User: What surface does this nanobody cover on its target, a barrier-to-autointegration factor-like protein from Araneoidea spiders?

Target: MPKVSQKYLDFMNSPIGDKDIDSIPGINEAMSKKLVAQGYDKAWVLLGQFLVLKKNKNSFLVWMKEFCGATNYGASLCYQCLSEWCDMYI

Starting nanobody: QVQLVESGGGLVQPGGSLRLSCAASGFTFSRYPMIWVRQAPGKGPEWIAYIGVRGSILRDDSTKGRFTISRDNAKNTLYLQMTSLKPEDTALYYCARFNLEKPGTLYRGPGTQVTVSS

In silico complex, binder last:
């Protein structure tokens, strides 16, 4: 079961703004380096990709695993956070 | 005005059970994740459980599945079912919602006291 963490609550408790990619729950250092190397250095860039995939859970999880080597746990937590953030903010 | 009002606390013996309720008003309850937090005297707040808009649940390992968060959107009510209570669970319990107008802060209720004692 995913834990309640301060990182998750901090991300949810504010607009997307200019947050760095590593502010998103589920993104570890290895994933962050791969994302940054490909221009995904800000949370809003990954949010954009999530929206391009139409918030589809399976599509986003597969993309995360292929694009930045996400674990199942990390990708799922990231998906949950972005999905719920969108429900509050857009 | 956002209002959150907790109830269901009280004095209970170790091993006992309580069900806490949080009545919400002043906002569209179903559109927000909700959180239970507890705070013992002299200690910082401790995040207990989170329930998302679509029912996703995050919880703290320290309660080891003894506490179950749920929500009833038709009644604008958040719940915390507590079982196998221990003296260490003694605290003020409150529900909370993110405050989008002041990021980094929460709307919270006044809380309901839970005291676990012989």
């Amino acid at each position: 079961m995913p834990k309640v963490s301060q990182k998750y609550l901090d991300f949810m408790n504010s607009p997307i703004g200019d947050k760095d990619i590593d502010s998103i729950p589920g993104i570890n250092e290895a994933m962050s380096k791969k994302l940054v190397a490909q221009g995904y250095d800000k949370a809003w860039v990954l949010l954009g990709q999530f929206l391009v995939l139409k918030k589809n859970k399976n599509s986003f999880l597969v993309w995360m695993k292929e694009f930045c080597g996400a674990t199942n746990y990390g990708a799922s937590l990231c998906y949950q956070c972005l999905s719920e953030w969108c429900d509050m903010y857009i | 005005q956002v209002q959150l009002v907790e109830s269901g606390g009280g004095l209970v013996q170790p091993g006992g059970s309580l069900r806490l309720s949080c009545a919400a008003s002043g906002f569209t309850f179903s559109r927000y994740p909700m959180i239970w937090v507890r705070q013992a005297p002299g200690k910082g707040p401790e995040w207990i459980a989170y329930i998302g808009v679509r029912g996703s649940i995050l919880r703290d390992d320290s309660t080891k599945g003894r506490f179950t968060i749920s929500r009833d959107n038709a009644k604008n009510t958040l719940y915390l079912q507590m079982t196998s209570l221990k003296p260490e669970d003694t605290a003020l319990y409150y529900c909370a919602r993110f405050n989008l107008e002041k990021p980094g802060t929460l709307y919270r209720g006044p809380g309901t006291q839970v005291t676990v004692s012989s």

Advisor: It covers the target's N-terminal tail, the helix and loop from Q6 to P15, and a C-terminal helix bearing acidic E84 and D87 beside hydrophobic M88 and Y89. Numbering runs sequentially along each chain rather than following an antibody scheme. All structures and outcomes here are computed predictions, plausible but unconfirmed by measurement.

User: Taking the best design so far as the parent sequence, what do T105→S and L106→E in the binder's CDR3 do?

Advisor: They are predicted to impair binding. In the parent sequence, T105 makes a backbone hydrogen bond to target N13, which L106 only grazes. The mutant has no reliable placement on the target, and neither mutation can be blamed alone.

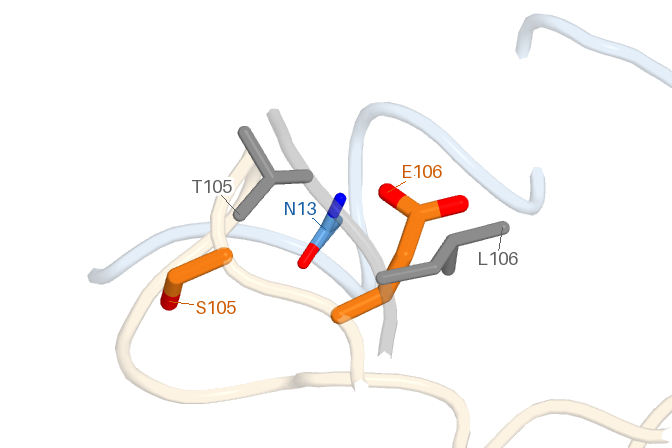
T105→S and L106→E are overlaid on the parent's pose near target N13, with old side chains gray, new ones orange and target residues blue. These views use one predicted model apiece and draw its polar contacts as dashes; the discussion ignores those that don't recur across predictions.

User: What about F98→Y, also in CDR3?

Advisor: The modelled interaction gets weaker. F98 nestles among target L9, M12, N13 and M88, bridging both helices. A hydroxyl may be costly to bury in this largely greasy patch, though the mutant's pose is too uncertain to show that.

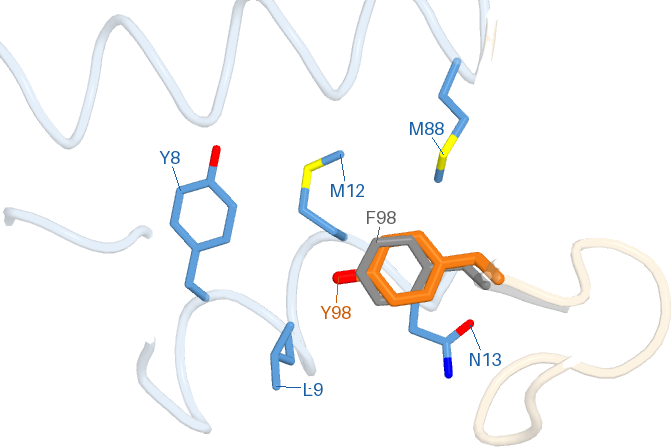
F98→Y is shown among target Y8, L9, M12, N13 and M88.

User: And L100→Y with G104→E?

Advisor: This pair is expected to impair binding. L100 rests against target M88 and Y89, while G104 pairs its backbone with that of target N13. Larger side chains could crowd either site, but the mutant has no dependable pose to inspect.

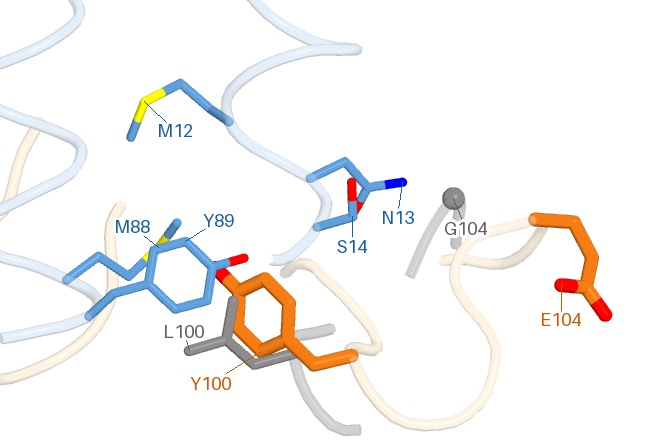
L100→Y and G104→E appear with target M12, N13, S14, M88 and Y89.

User: How do F98→T and L100→V fare?

Advisor: They weaken the modelled interaction, and no convincing pose emerges. Both shorten side chains that meet target M88, so they probably leave the hydrophobic patch less well covered.

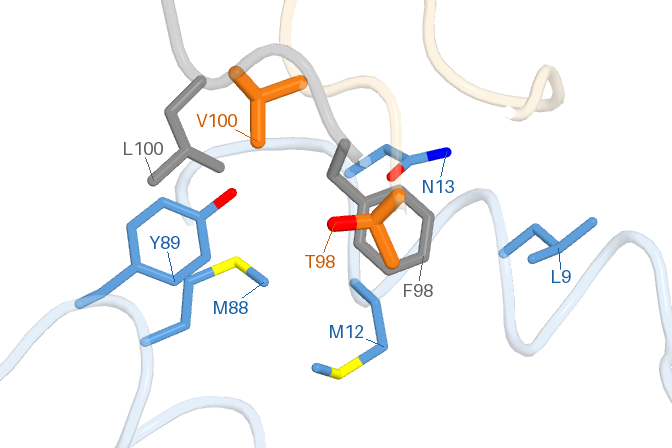
F98→T and L100→V are drawn with target L9, M12, N13, M88 and Y89.

User: What does R59→W do in CDR2?

Advisor: It is predicted to improve binding, and this mutant becomes the parent sequence. R59 only brushes the target's tail, whereas W59 lies against M1 and forms backbone-to-backbone hydrogen bonds with P2 and V4. Such bonds do not in themselves require tryptophan.

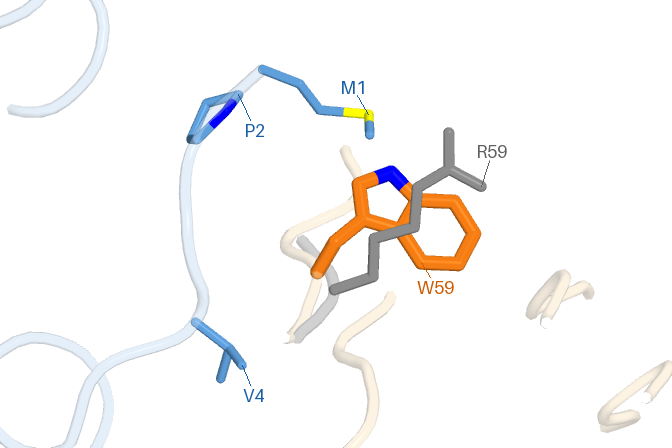
R59→W is shown beside target M1, P2 and V4.

User: And L106→F in CDR3?

Advisor: The modelled interaction gets much stronger, so F106 joins W59 in the parent sequence. Both leucine and phenylalanine merely graze target N13, leaving the gain unexplained by direct contacts. The ring might support the shape of CDR3.

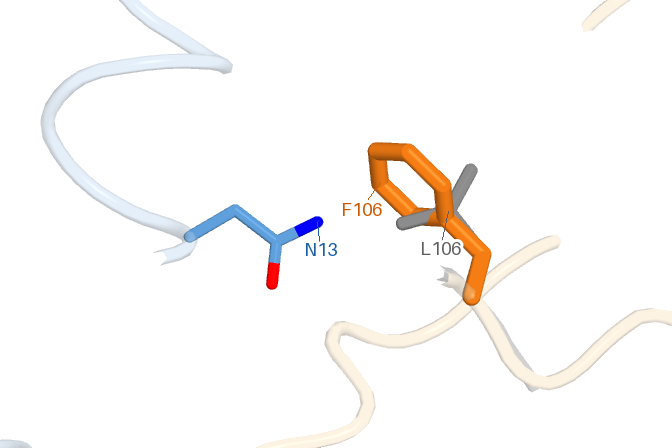
L106→F appears near target N13.

User: What happens with the reversal W59→R?

Advisor: Predicted binding is essentially unchanged, and the parent sequence keeps W59. Arginine now makes the same contact with target M1 and the same backbone bonds to P2 and V4. With F106 present, tryptophan seems unnecessary for holding the tail.

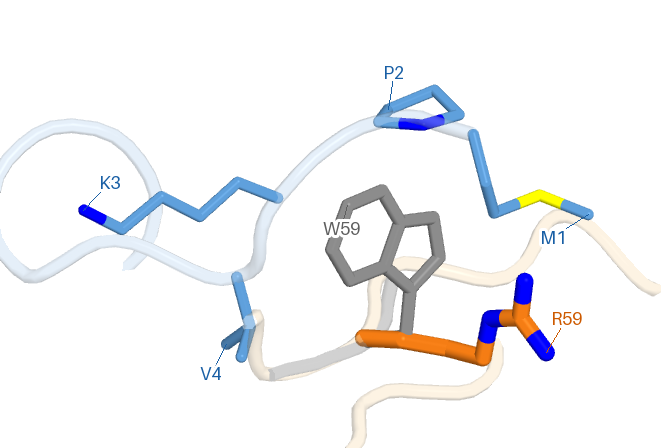
W59→R is drawn along target M1, P2, K3 and V4.

User: How about F106→I?

Advisor: It is predicted to impair binding severely. Position 106 still hardly reaches target N13, but the binder's framework residue W47 loses its packing against target V4 and Q6. This suggests an indirect role for the ring that an aliphatic side chain does not fill.

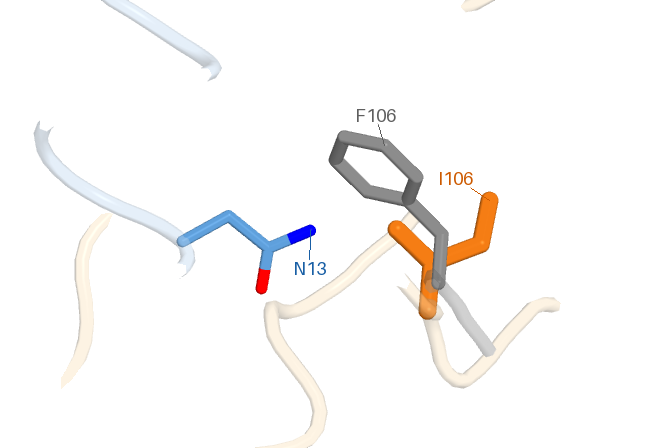
F106→I is shown near target N13.

User: And F98→L?

Advisor: The modelled interaction gets much weaker. Leucine still meets target M12, N13 and M88 but no longer reaches L9. Hydrophobicity alone seems insufficient here, and the phenyl ring's breadth probably matters.

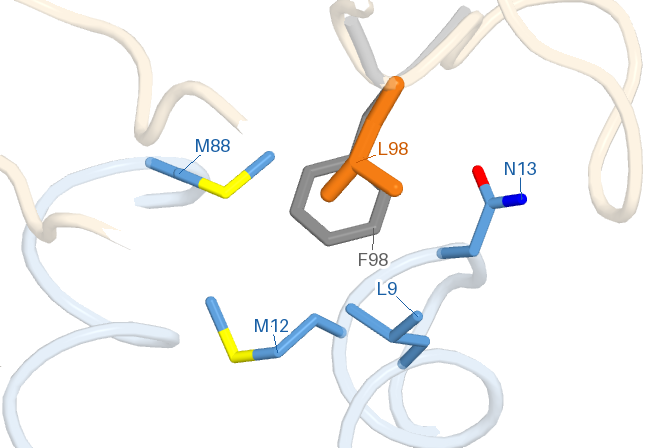
F98→L appears among target L9, M12, N13 and M88.

User: What does Y50→R do in CDR2?

Advisor: It is expected to impair binding greatly. Y50 lies against target Y8, L9 and E84 and hydrogen-bonds to E84. Arginine keeps the Y8 packing, forms a salt bridge with E84 and hydrogen-bonds to Y8 and Q80, but gives up L9.

Despite some new packing elsewhere, binder W47 also loses target Q6, and binder W59 loses target M1. The added polar bonds apparently cannot replace the aromatic ring's fit.

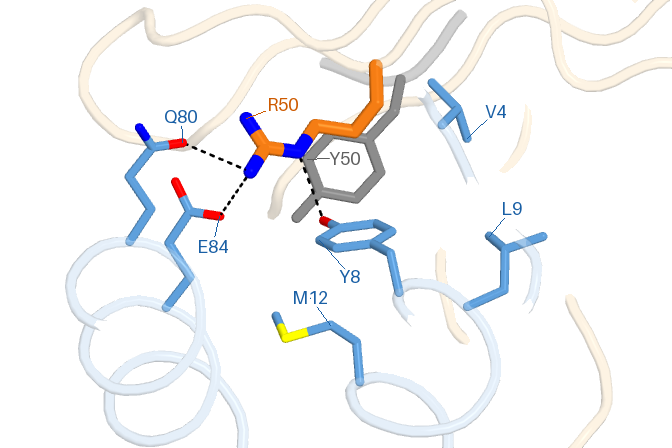
Y50→R is drawn with target V4, Y8, L9, M12, Q80 and E84.

User: What about R54→K with I57→V?

Advisor: Together they make the modelled interaction weaker. Lysine preserves the salt bridge to target D87 but lacks arginine's hydrogen bond to S83. Position 57 stays marginal to the interface, and binder W47 loses packing against target Q6. The missing bond may contribute, but the two mutations are not separated.

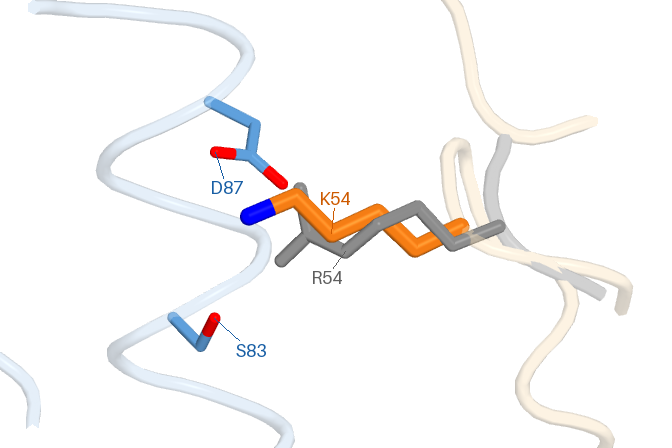
R54→K is shown with target S83 and D87.

User: And G52→Y?

Advisor: Predicted binding is heavily impaired. Glycine scarcely meets target E84, while tyrosine presses against it and hydrogen-bonds to its backbone and to D87. However, binder Y50, S56 and L100 lose packing against target E84, Q80 and Y89, respectively. The added bulk probably displaces its neighbours.

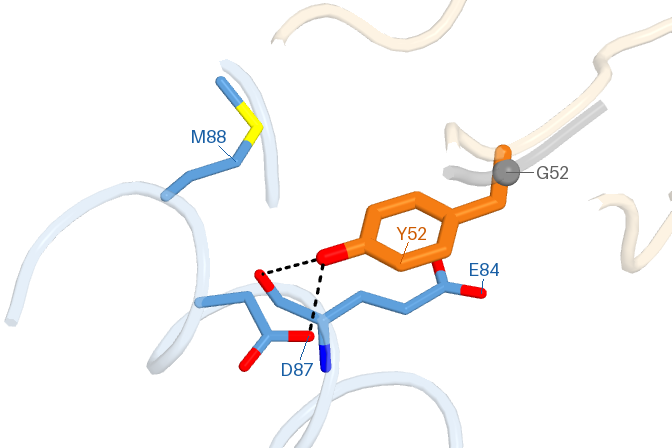
G52→Y appears beside target E84, D87 and M88.

User: How do V53→R and I57→L fare?

Advisor: The modelled interaction gets stronger, and both enter the parent sequence. V53 has no consistent target contact, whereas R53 lies against D87. L57 remains peripheral, and neighbouring L58 gains contact with target K3. Positive charge plausibly suits the acidic helix, although R53 shows no salt bridge and neither mutation earns the credit alone.

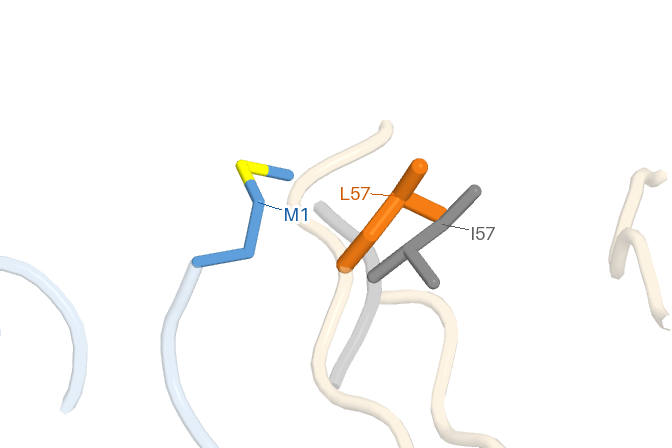
I57→L is drawn with target M1.

User: What does L100→K do?

Advisor: It is predicted to impair binding. Lysine still leans on target M88 and adds a hydrogen bond to its backbone, but loses Y89. Binder I35 also loses target L9. Leucine's branched, nonpolar end seems better suited to covering both M88 and Y89.

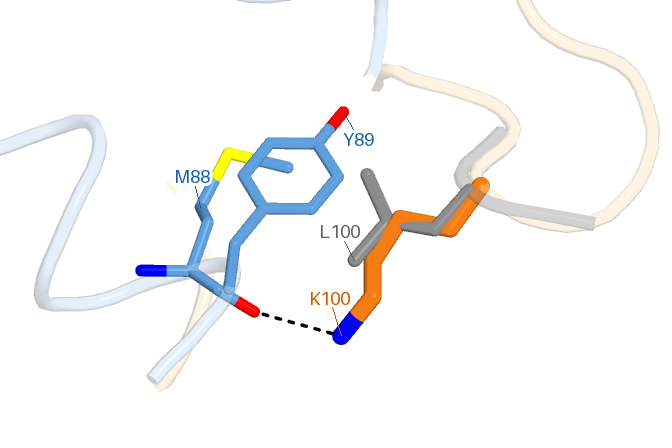
L100→K is shown beside target M88 and Y89.

User: And W59→L?

Advisor: The modelled interaction becomes far weaker. Leucine retains the contact with target M1 and the backbone bonds to P2 and V4, so the contacts do not explain the drop, or why arginine is tolerated in an earlier parent sequence.

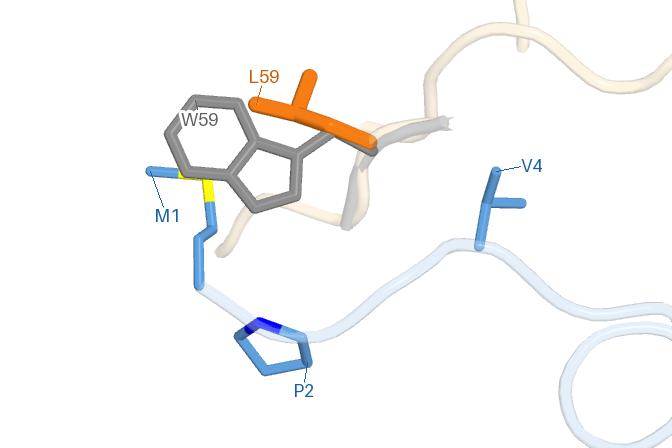
W59→L appears along target M1, P2 and V4.

User: What about T105→N with F106→A?

Advisor: They are predicted to impair binding sharply. The mutant has no trustworthy pose, so the fate of T105's backbone bond to target N13 is unknown. Losing the ring would be a cause consistent with the other mutations at 106, but asparagine may contribute too.

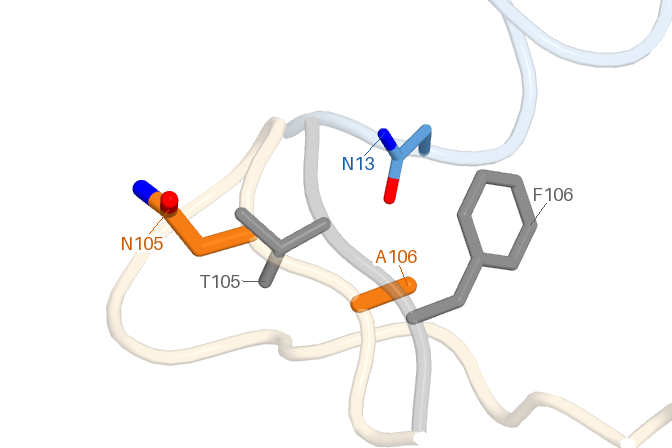
T105→N and F106→A are drawn near target N13.

User: How about P33→I in CDR1 with L57→F in CDR2?

Advisor: The modelled interaction gets much weaker. In the parent sequence, P33 sits against target M88, while L57 only skims P2 and Q80. Either larger residue might disturb the fit, but the mutant cannot be placed well enough to tell.

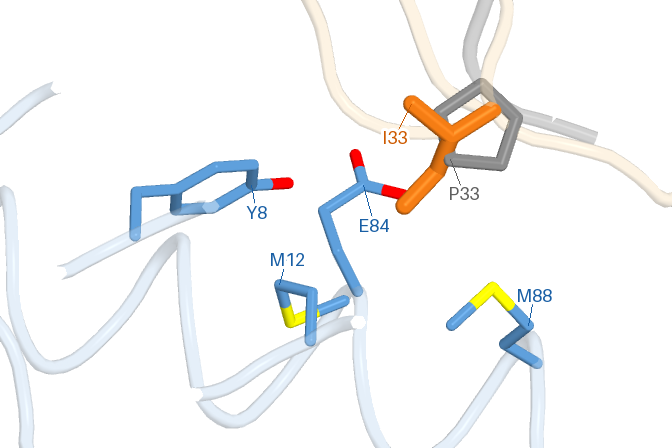
P33→I is shown with target Y8, M12, E84 and M88.

User: And G104→S?

Advisor: This is expected to impair binding substantially. Glycine's backbone hydrogen bonds to target N13 disappear, leaving serine in only glancing contact, and binder P103 loses target P15. The loop may need a backbone shape or a close approach that glycine allows.

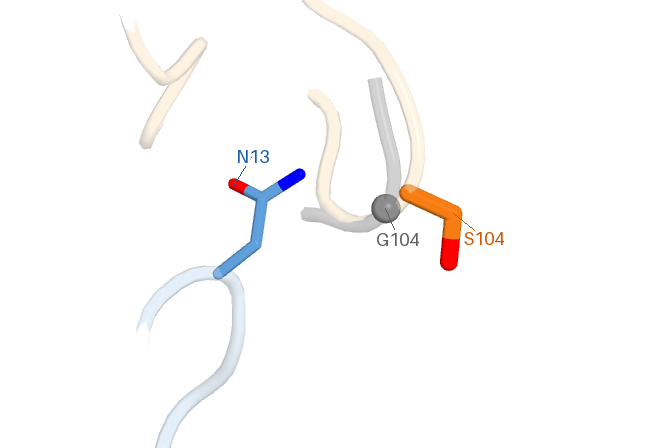
G104→S appears beside target N13.

User: Which design comes out best overall?

Advisor: It carries V53→R, I57→L, R59→W and L106→F. Its predicted binding is much stronger than the starting nanobody's, with moderate confidence in the modelled interface.

Final nanobody: QVQLVESGGGLVQPGGSLRLSCAASGFTFSRYPMIWVRQAPGKGPEWIAYIGRRGSLLWDDSTKGRFTISRDNAKNTLYLQMTSLKPEDTALYYCARFNLEKPGTFYRGPGTQVTVSS

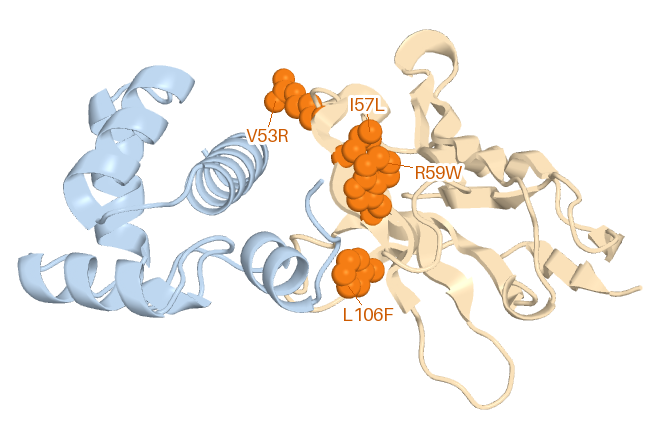
The whole final complex shows the target in pale blue and the binder in pale orange, with side chains that differ from the start as orange spheres.

User: What does this target want from a binder?

Advisor: The predictions favor nonpolar cover for target L9, M12, M88 and Y89, supplied by binder F98 and L100 with P33 and I35 alongside. Toward target E84 and D87, they favor aromatic Y50, hydrogen-bonding S56 and arginines at 53 and 54, though the evidence for each arginine comes from paired mutations.

Binder W47, L58 and the backbone at 59 hold the target's N-terminal stretch, with tryptophan or arginine preferred over leucine at 59. The backbone bonds of G104 and T105 hold target N13, and phenylalanine is favored at 106 despite scarcely meeting the target.

The predictions argue against enlarging G52 or G104, shrinking F98 or adding a hydroxyl to it, making 106 aliphatic, and trading the packing at 50 or 100 for charge, even when new polar bonds appear.